Designing a nanobody against a four helix bundle protein from Crocinitomix

Our target was a four helix bundle protein from Crocinitomix, possibly one domain of it: MNLNKALLQSKIETRYHSRELIKAVFIATENFLKADQEQFGPLLRKKALGISSYLTHGTVKSNVEEQKEDFIIVMGELRELLKLITIANHLGYTSDKDKAIVRLGISTLINSLDKLVILLGGFEPKS

We started from this nanobody: EVQLVESGGGLVQAGGSLRLSCVASGITIRDSDMAWYRQPPGNERDWVATILRNGAVYADSVKGRFTVSRDNAKNTLYLQMNSLEPEDTATYYCWDDDRKIWGQGTLVTVSS

Folding the sequences together gives this model.
């Protein structure tokens, strides 16, 4: 498999994982176990949608360094999402099942982004 | 007819192992989100494990001891239960989350 095909496949898979994460977050927030006094629902949803937006922004760029910068930003946003879902679960808003599924979605997307960054390194001159 | 049929339950001593099976008929479970739940005597049904396309997730109480898997050729979901404790005593249910179908359950009793 040549590098251009591998990069395209990796971008497609990463966008798929991003959509699955959005679904997991929306399901978790729809299934909240108590009234959302802390407004965690809107916050979690906005974060998930923002992650998808940044990912798309990075995948359409041609400049390798700009793409890598965007994907690094997305990984930071994913760490923030993890903090938020963990707090929501600790406070009793999410079930353990829904938290576990969101966490799996986050780790899957991080691993996919790591692969993208590695593949992008293949388009750079070696010293 | 669409059915999920659990088997493999029984009596086992603490520290022992069992493997539960859930055979699906009338449907294909290949890409479904499938789960195991358990209902201890006199209690509510508790989530145990879920298998998704991208991995498996577990309740904290069973992490490291239980493993969920599936065999698409046999259309069967499995739950491997190791290091069993009396607190694991329950009726175990298979659940297809996409189709909202429960199995009939299989009883696991763990003696001290």
């Amino acid at each position: 498999m040549n590098l251009n095909k591998a990069l395209l496949q990796s971008k497609i898979e990463t966008r798929y994982h991003s959509r699955e994460l959005i679904k997991a977050v929306f399901i978790a927030t729809e299934n909240f176990l108590k009234a959302d006094q802390e407004q965690f629902g809107p916050l979690l949803r906005k974060k998930a949608l923002g992650i998808s937006s940044y990912l798309t922004h990075g995948t359409v760029k041609s400049n390798v360094e700009e793409q890598k910068e965007d994907f690094i930003i997305v990984m930071g946003e994913l760490r923030e999402l993890l903090k938020l879902i963990t707090i929501a679960n600790h406070l009793g808003y999410t079930s353990d099942k829904d938290k576990a599924i969101v966490r799996l979605g986050i780790s899957t997307l991080i691993n996919s982004l790591d692969k993208l960054v590695i593949l992008l390194g293949g388009f750079e001159p070696k010293s | 007819e669409v059915q999920l049929v659990e088997s493999g339950g029984g009596l086992v001593q603490a520290g022992g192992s069992l493997r539960l099976s859930c055979v699906a008929s009338g449907i294909t479970i290949r890409d479904s989100d499938m789960a195991w739940y358990r209902q201890p005597p006199g209690n509510e049904r508790d989530w145990v494990a879920t298998i998704l396309r991208n991995g498996a997730v577990y309740a904290d109480s069973v992490k490291g001891r239980f493993t969920v898997s599936r065999d698409n050729a046999k259309n069967t979901l499995y739950l491997q239960m190791n290091s069993l404790e009396p607190e694991d005593t329950a009726t175990y249910y298979c659940w297809d989350d996409d189709r909202k179908i429960w199995g009939q359950g299989t009883l696991v009793t763990v003696s001290s």

The site lay on the target's helices. From the nanobody's CDR2, Leu52 rested against target Ile101, Arg53 against Tyr16, and Val57 against Ala100 and Leu104, while Asn54 touched Leu104 and hydrogen-bonded to Thr108. Target Lys97 made a salt bridge with CDR3 Asp97 and a hydrogen bond with framework Tyr37. Framework Trp47 lay against target Asp96 and Lys97, and framework Lys63 sat near the like charge of target Arg103.

Numbering runs sequentially along each chain, not by an antibody scheme. Every structure and binding outcome here was computed, and none was measured. Each design mutated the best one so far, which we called the baseline.

1. We began with threonine 50 to alanine and aspartate 97 to glutamate. Thr50, in CDR2, grazed target Lys97, and Asp97 formed the salt bridge to it. Predicted affinity showed a steep decline from the baseline. No reliable pose emerged, and we could not separate the two mutations.

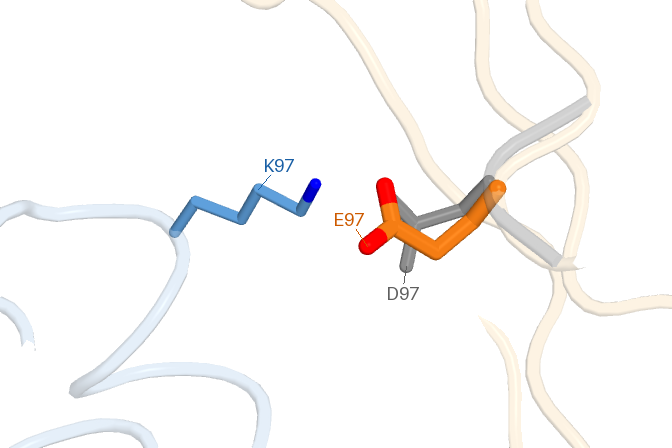
Aspartate 97 to glutamate, overlaid on the earlier pose by target Lys97, with the old side chain gray, the new one orange and the target blue. Throughout, dashed lines are the polar contacts of just the one model drawn; the text counts only contacts that most of the models share.

2. Next came arginine 53 to asparagine, where the arginine had leaned on target Tyr16. The bottom line was much poorer predicted binding. The model could not place this nanobody with confidence; perhaps the starting design depended on arginine's long reach.

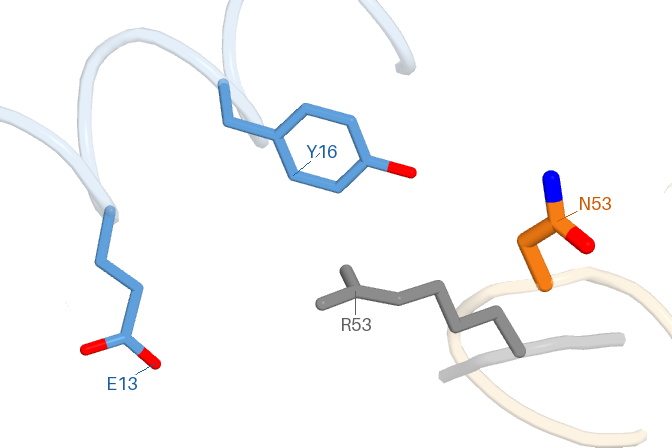
Arginine 53 to asparagine, with target Glu13 and Tyr16.

3. In CDR1 we tried aspartate 33 to serine, at a position with no lasting target contact. The prediction was favorable, and this became the baseline. Serine made no lasting contact either, so any effect was presumably indirect, through loop shape or the removal of a charge.

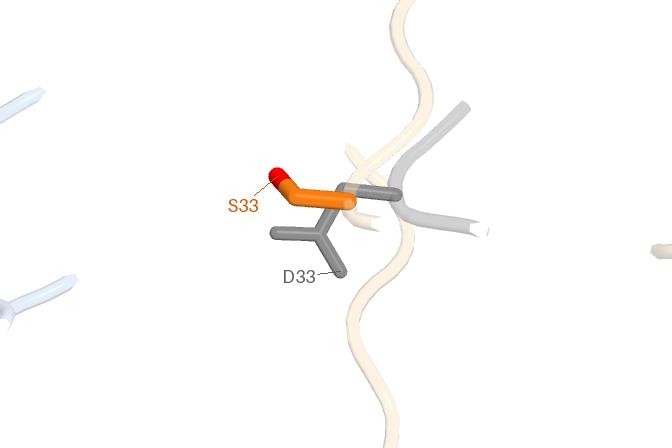
Aspartate 33 to serine, with no target residue near enough to draw.

4. We then paired glycine 55 to alanine with aspartate 97 to glutamate. Gly55 brushed target Leu104, and Asp97 bridged to Lys97. The variant's computed affinity was far lower than the baseline's. Glutamate kept the bridge and alanine settled against Leu104, but binder Leu52 lost Ile101, and Asn54 lost Leu104 and Thr108. The added methyl may have displaced CDR2, though it was never tested alone.

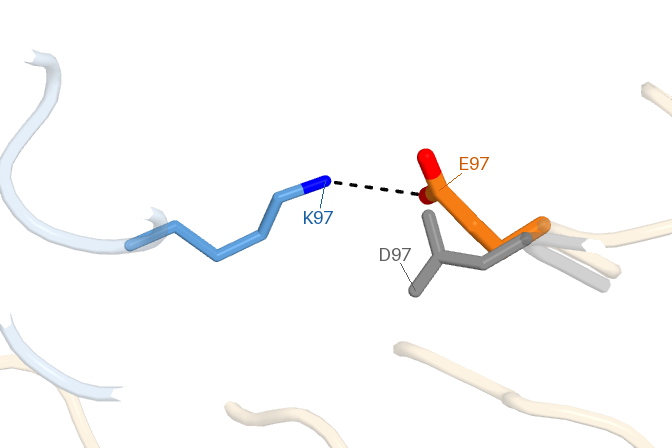
Aspartate 97 to glutamate, beside target Lys97.

5. Aspartate 97 to serine changed the partner of target Lys97 on its own. What it produced was much weaker modelled binding. Serine found no stable contact, and binder Trp47 came away from target Asp96. A short, neutral side chain apparently could not replace the charge pair.

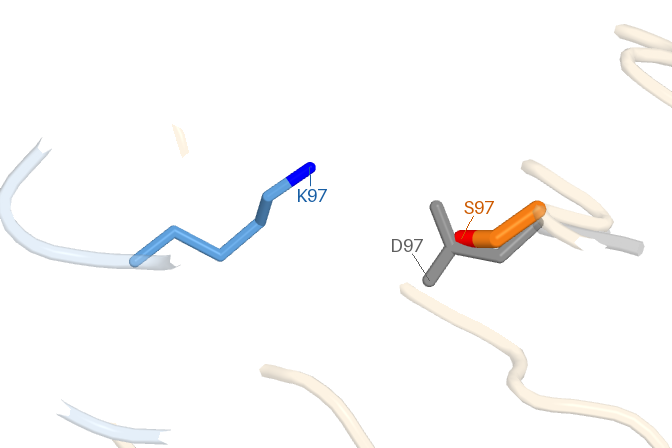
Aspartate 97 to serine, beside target Lys97.

6. Here we combined arginine 53 to asparagine with aspartate 97 to glutamate. Arg53 now hydrogen-bonded to target Tyr16 as well as resting on it, and Asp97 held Lys97. Applied to the baseline, the pair was predicted to be roughly binding-neutral, and we did not keep it. Asparagine only skimmed Tyr16, while glutamate preserved the salt bridge. Both mutations had appeared in failed designs, so their effects seemed to depend on the surrounding sequence.

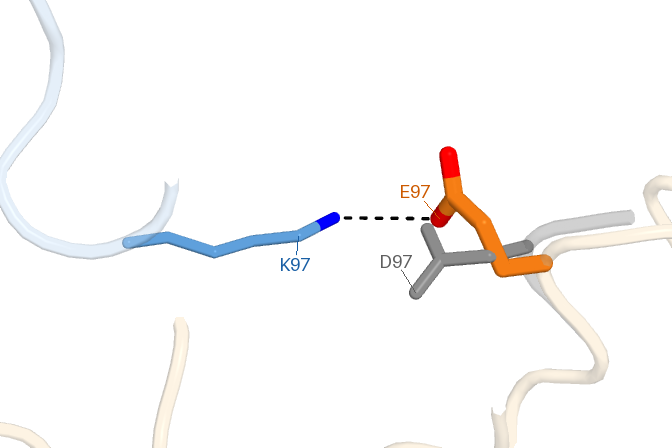
Aspartate 97 to glutamate, with target Lys97.

7. Arginine 53 to proline again replaced the residue bonded to target Tyr16. Predicted affinity showed no real departure from the baseline, which stayed in place. Proline had no persistent target contact, suggesting that with Ser33 present the nanobody could do without Tyr16.

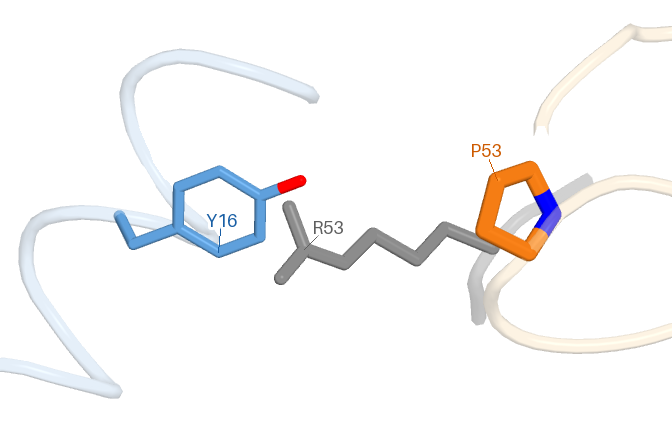
Arginine 53 to proline, near target Tyr16.

8. We turned to threonine 50 to proline, where threonine lightly touched target Lys97 and Ile101. The upshot was far poorer computed binding. There was no trustworthy pose to inspect, but proline lacks a backbone NH and may have distorted the strand leading into the CDR2 loop.

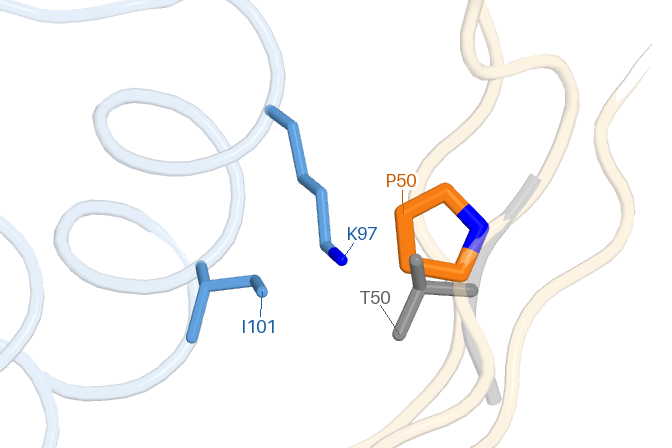
Threonine 50 to proline, overlaid on the earlier pose with target Lys97 and Ile101.

9. This design joined arginine 53 to asparagine with asparagine 54 to histidine. Arg53 engaged target Tyr16, while Asn54 touched Leu104 and hydrogen-bonded to Thr108. Toward the target, the pair was predicted to be favorable, and both mutations entered the baseline. Asn53 just reached Tyr16, and His54 lay against Glu20, Leu104 and Thr108. The ring's broader coverage plausibly outweighed the lost hydrogen bonds, although histidine was never introduced alone.

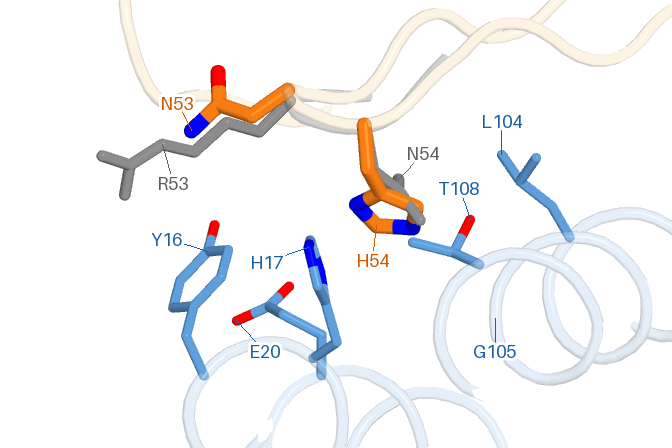
Asparagine 54 to histidine and arginine 53 to asparagine, with target Tyr16, His17, Glu20, Leu104 and Thr108.

10. Valine 57 to isoleucine enlarged the side chain resting on target Ala100 and Leu104. The modelled affinity came out far lower than the baseline's. No dependable pose remained, perhaps because valine already filled the space and one more carbon crowded it.

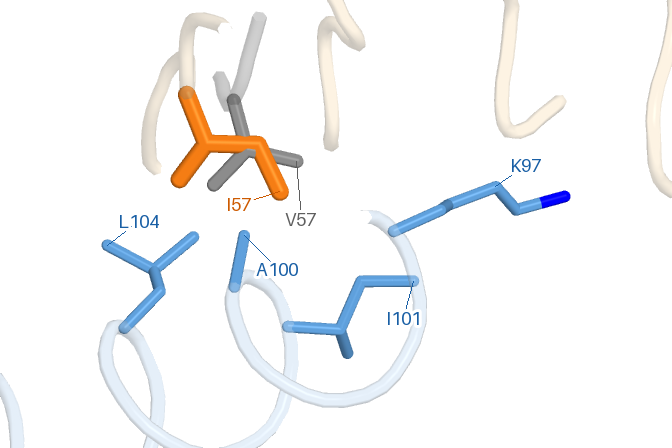
Valine 57 to isoleucine, with target Lys97, Ala100, Ile101 and Leu104.

11. Threonine 50 to isoleucine revisited the light contact with target Lys97 and Ile101. It produced much weaker predicted binding. The pose was again uncertain. Isoleucine keeps threonine's branching, so its extra bulk or missing hydroxyl may have been the trouble.

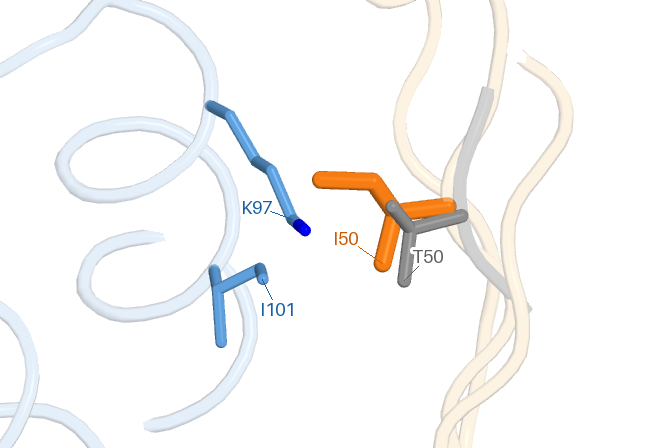
Threonine 50 to isoleucine, overlaid on the earlier pose with target Lys97 and Ile101.

12. We next made leucine 52 to threonine, at the residue nestled against target Ile101. Applied to the baseline, it strongly disfavored binding in the model. Threonine left Ile101 and merely grazed Leu104, probably being too short and polar for this hydrophobic patch.

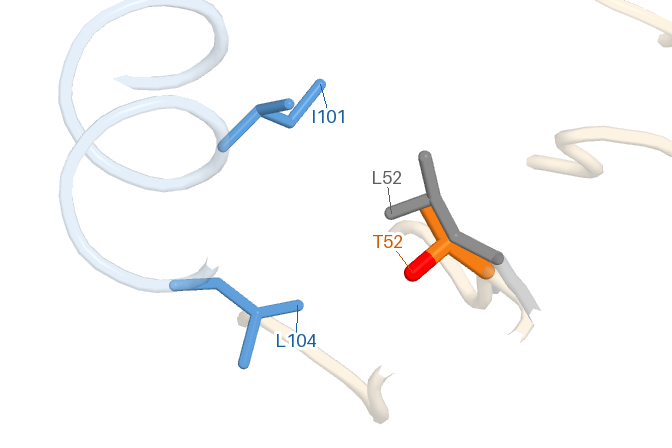
Leucine 52 to threonine, with target Ile101 and Leu104.

13. We repeated aspartate 97 to serine on the newer baseline, where Asp97 still bridged to target Lys97. Computed affinity declined sharply. Serine once more held no contact, so the revised CDR2 evidently did not make the salt bridge dispensable.

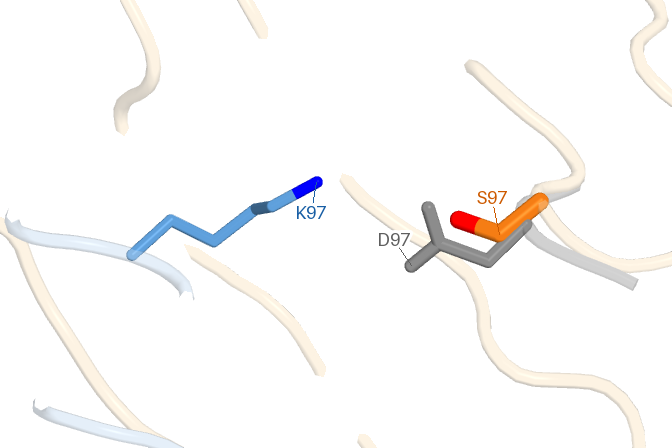
Aspartate 97 to serine, next to target Lys97.

14. Aspartate 97 to glutamine put an amide in place of that same bridging acid. The bottom line was poorer predicted binding, though the drop was smaller than with serine. Glutamine only brushed target Lys97, binder Tyr37 lost its hydrogen bond to that lysine, and binder Lys63 came near target Arg103. Since glutamate had kept the bridge at a similar length, charge was probably what mattered.

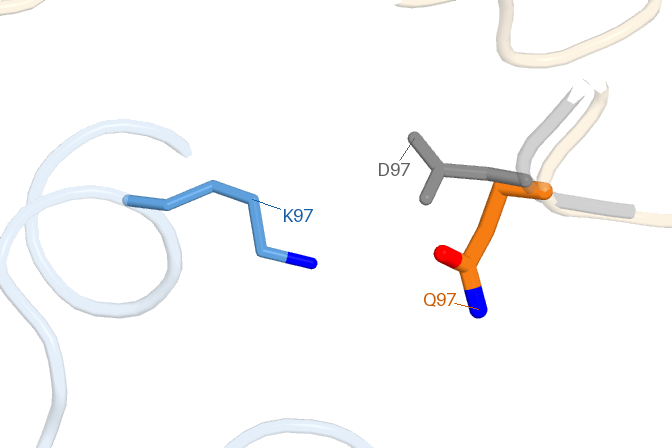
Aspartate 97 to glutamine, beside target Lys97.

15. We then tried histidine 54 to tyrosine with aspartate 98 to tryptophan. His54 covered target Glu20, Leu104 and Thr108, while Asp98, in CDR3, had no regular contact. The prediction showed essentially no effect, and the baseline stood. Tyrosine kept those partners and added His17, and tryptophan stayed clear of the target. Position 54 seemed to accept either ring.

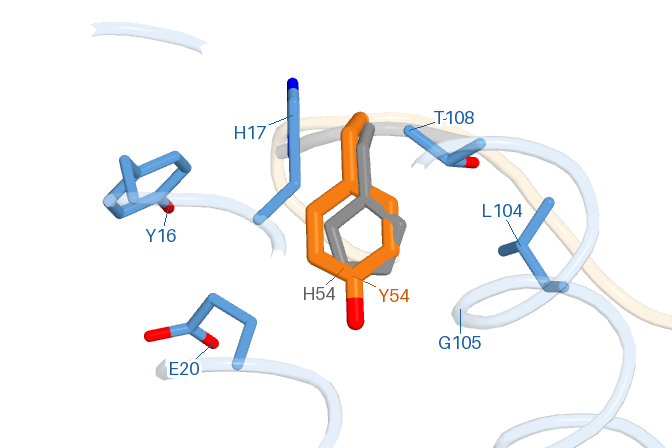
Histidine 54 to tyrosine, with target Tyr16, His17, Glu20, Leu104 and Thr108.

16. Threonine 50 to valine was combined with valine 57 to isoleucine. Thr50 skimmed target Lys97 and Ile101, and Val57 sat on Ala100 and Leu104. Expected affinity was far lower than the baseline's. No convincing pose was found, but Ile57 had already done that alone, so we learned little about Val50.

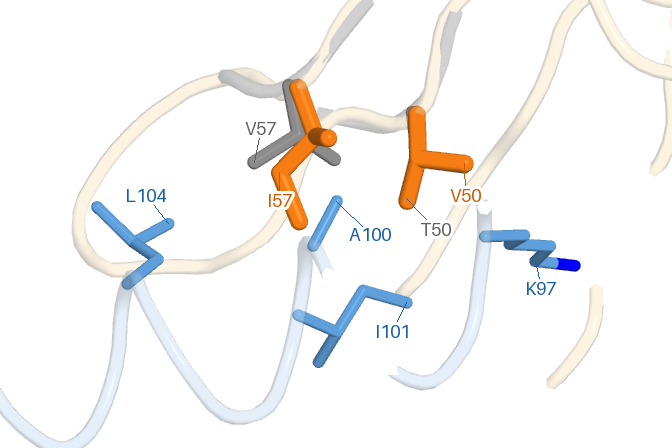
Valine 57 to isoleucine and threonine 50 to valine, overlaid on the earlier pose with target Lys97, Ala100, Ile101 and Leu104.

17. We also paired threonine 50 to lysine with leucine 52 to phenylalanine. Thr50 lay at the edge of target Lys97 and Ile101, and Leu52 pressed on Ile101. These produced much weaker modelled binding. The complex could not be placed reliably. Lysine may have repelled Lys97, or phenylalanine may have been too bulky; we could not tell which.

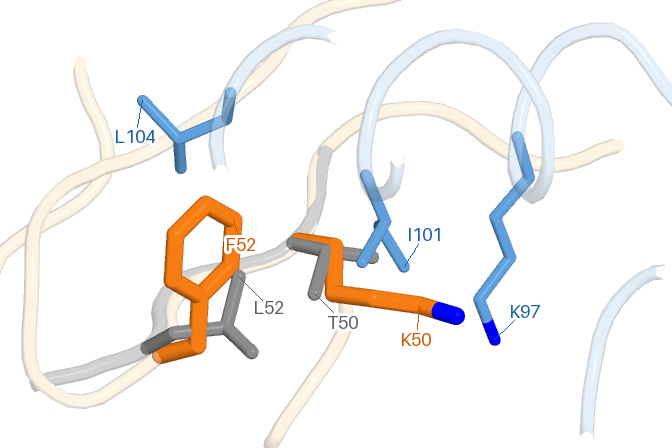
Threonine 50 to lysine and leucine 52 to phenylalanine, overlaid on the earlier pose with target Lys97, Ile101 and Leu104.

The best overall was design 9, which carried Ser33, Asn53 and His54. It had a confidently modelled interface and was predicted to bind far better than the start: EVQLVESGGGLVQAGGSLRLSCVASGITIRDSSMAWYRQPPGNERDWVATILNHGAVYADSVKGRFTVSRDNAKNTLYLQMNSLEPEDTATYYCWDDDRKIWGQGTLVTVSS

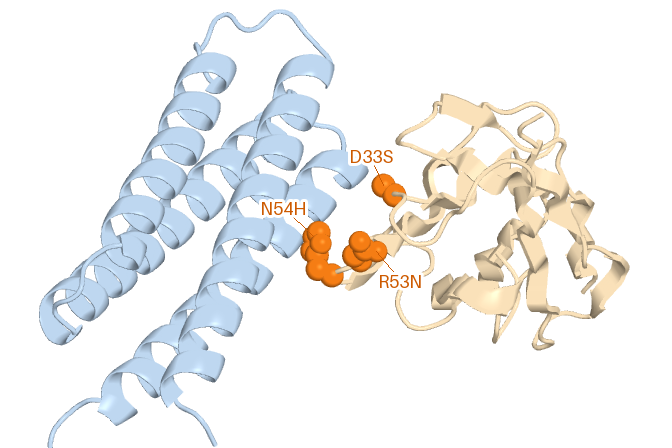
The final complex, with the target pale blue, the nanobody pale orange and the side chains that differ from the start as orange spheres.

So what did this target want? The predictions favored an acid at binder position 97 facing target Lys97, with Tyr37 and Trp47 meeting the same lysine. Aspartate served throughout, glutamate was tolerated in one pairing, and neutral replacements lost ground. On the hydrophobic patch, they favored Leu52 against target Ile101 and Val57 against Ala100 and Leu104. At position 54 they favored a ring, histidine or tyrosine, spanning target Glu20, Leu104 and Thr108. Serine was preferred to aspartate at 33, and with it present, position 53 was forgiving.

The predictions argued against a small polar residue at 52, extra bulk at 57 and, less certainly, replacing Gly55. They also favored leaving Thr50 alone: its contacts were slight, yet every design that changed it lost a reliable pose.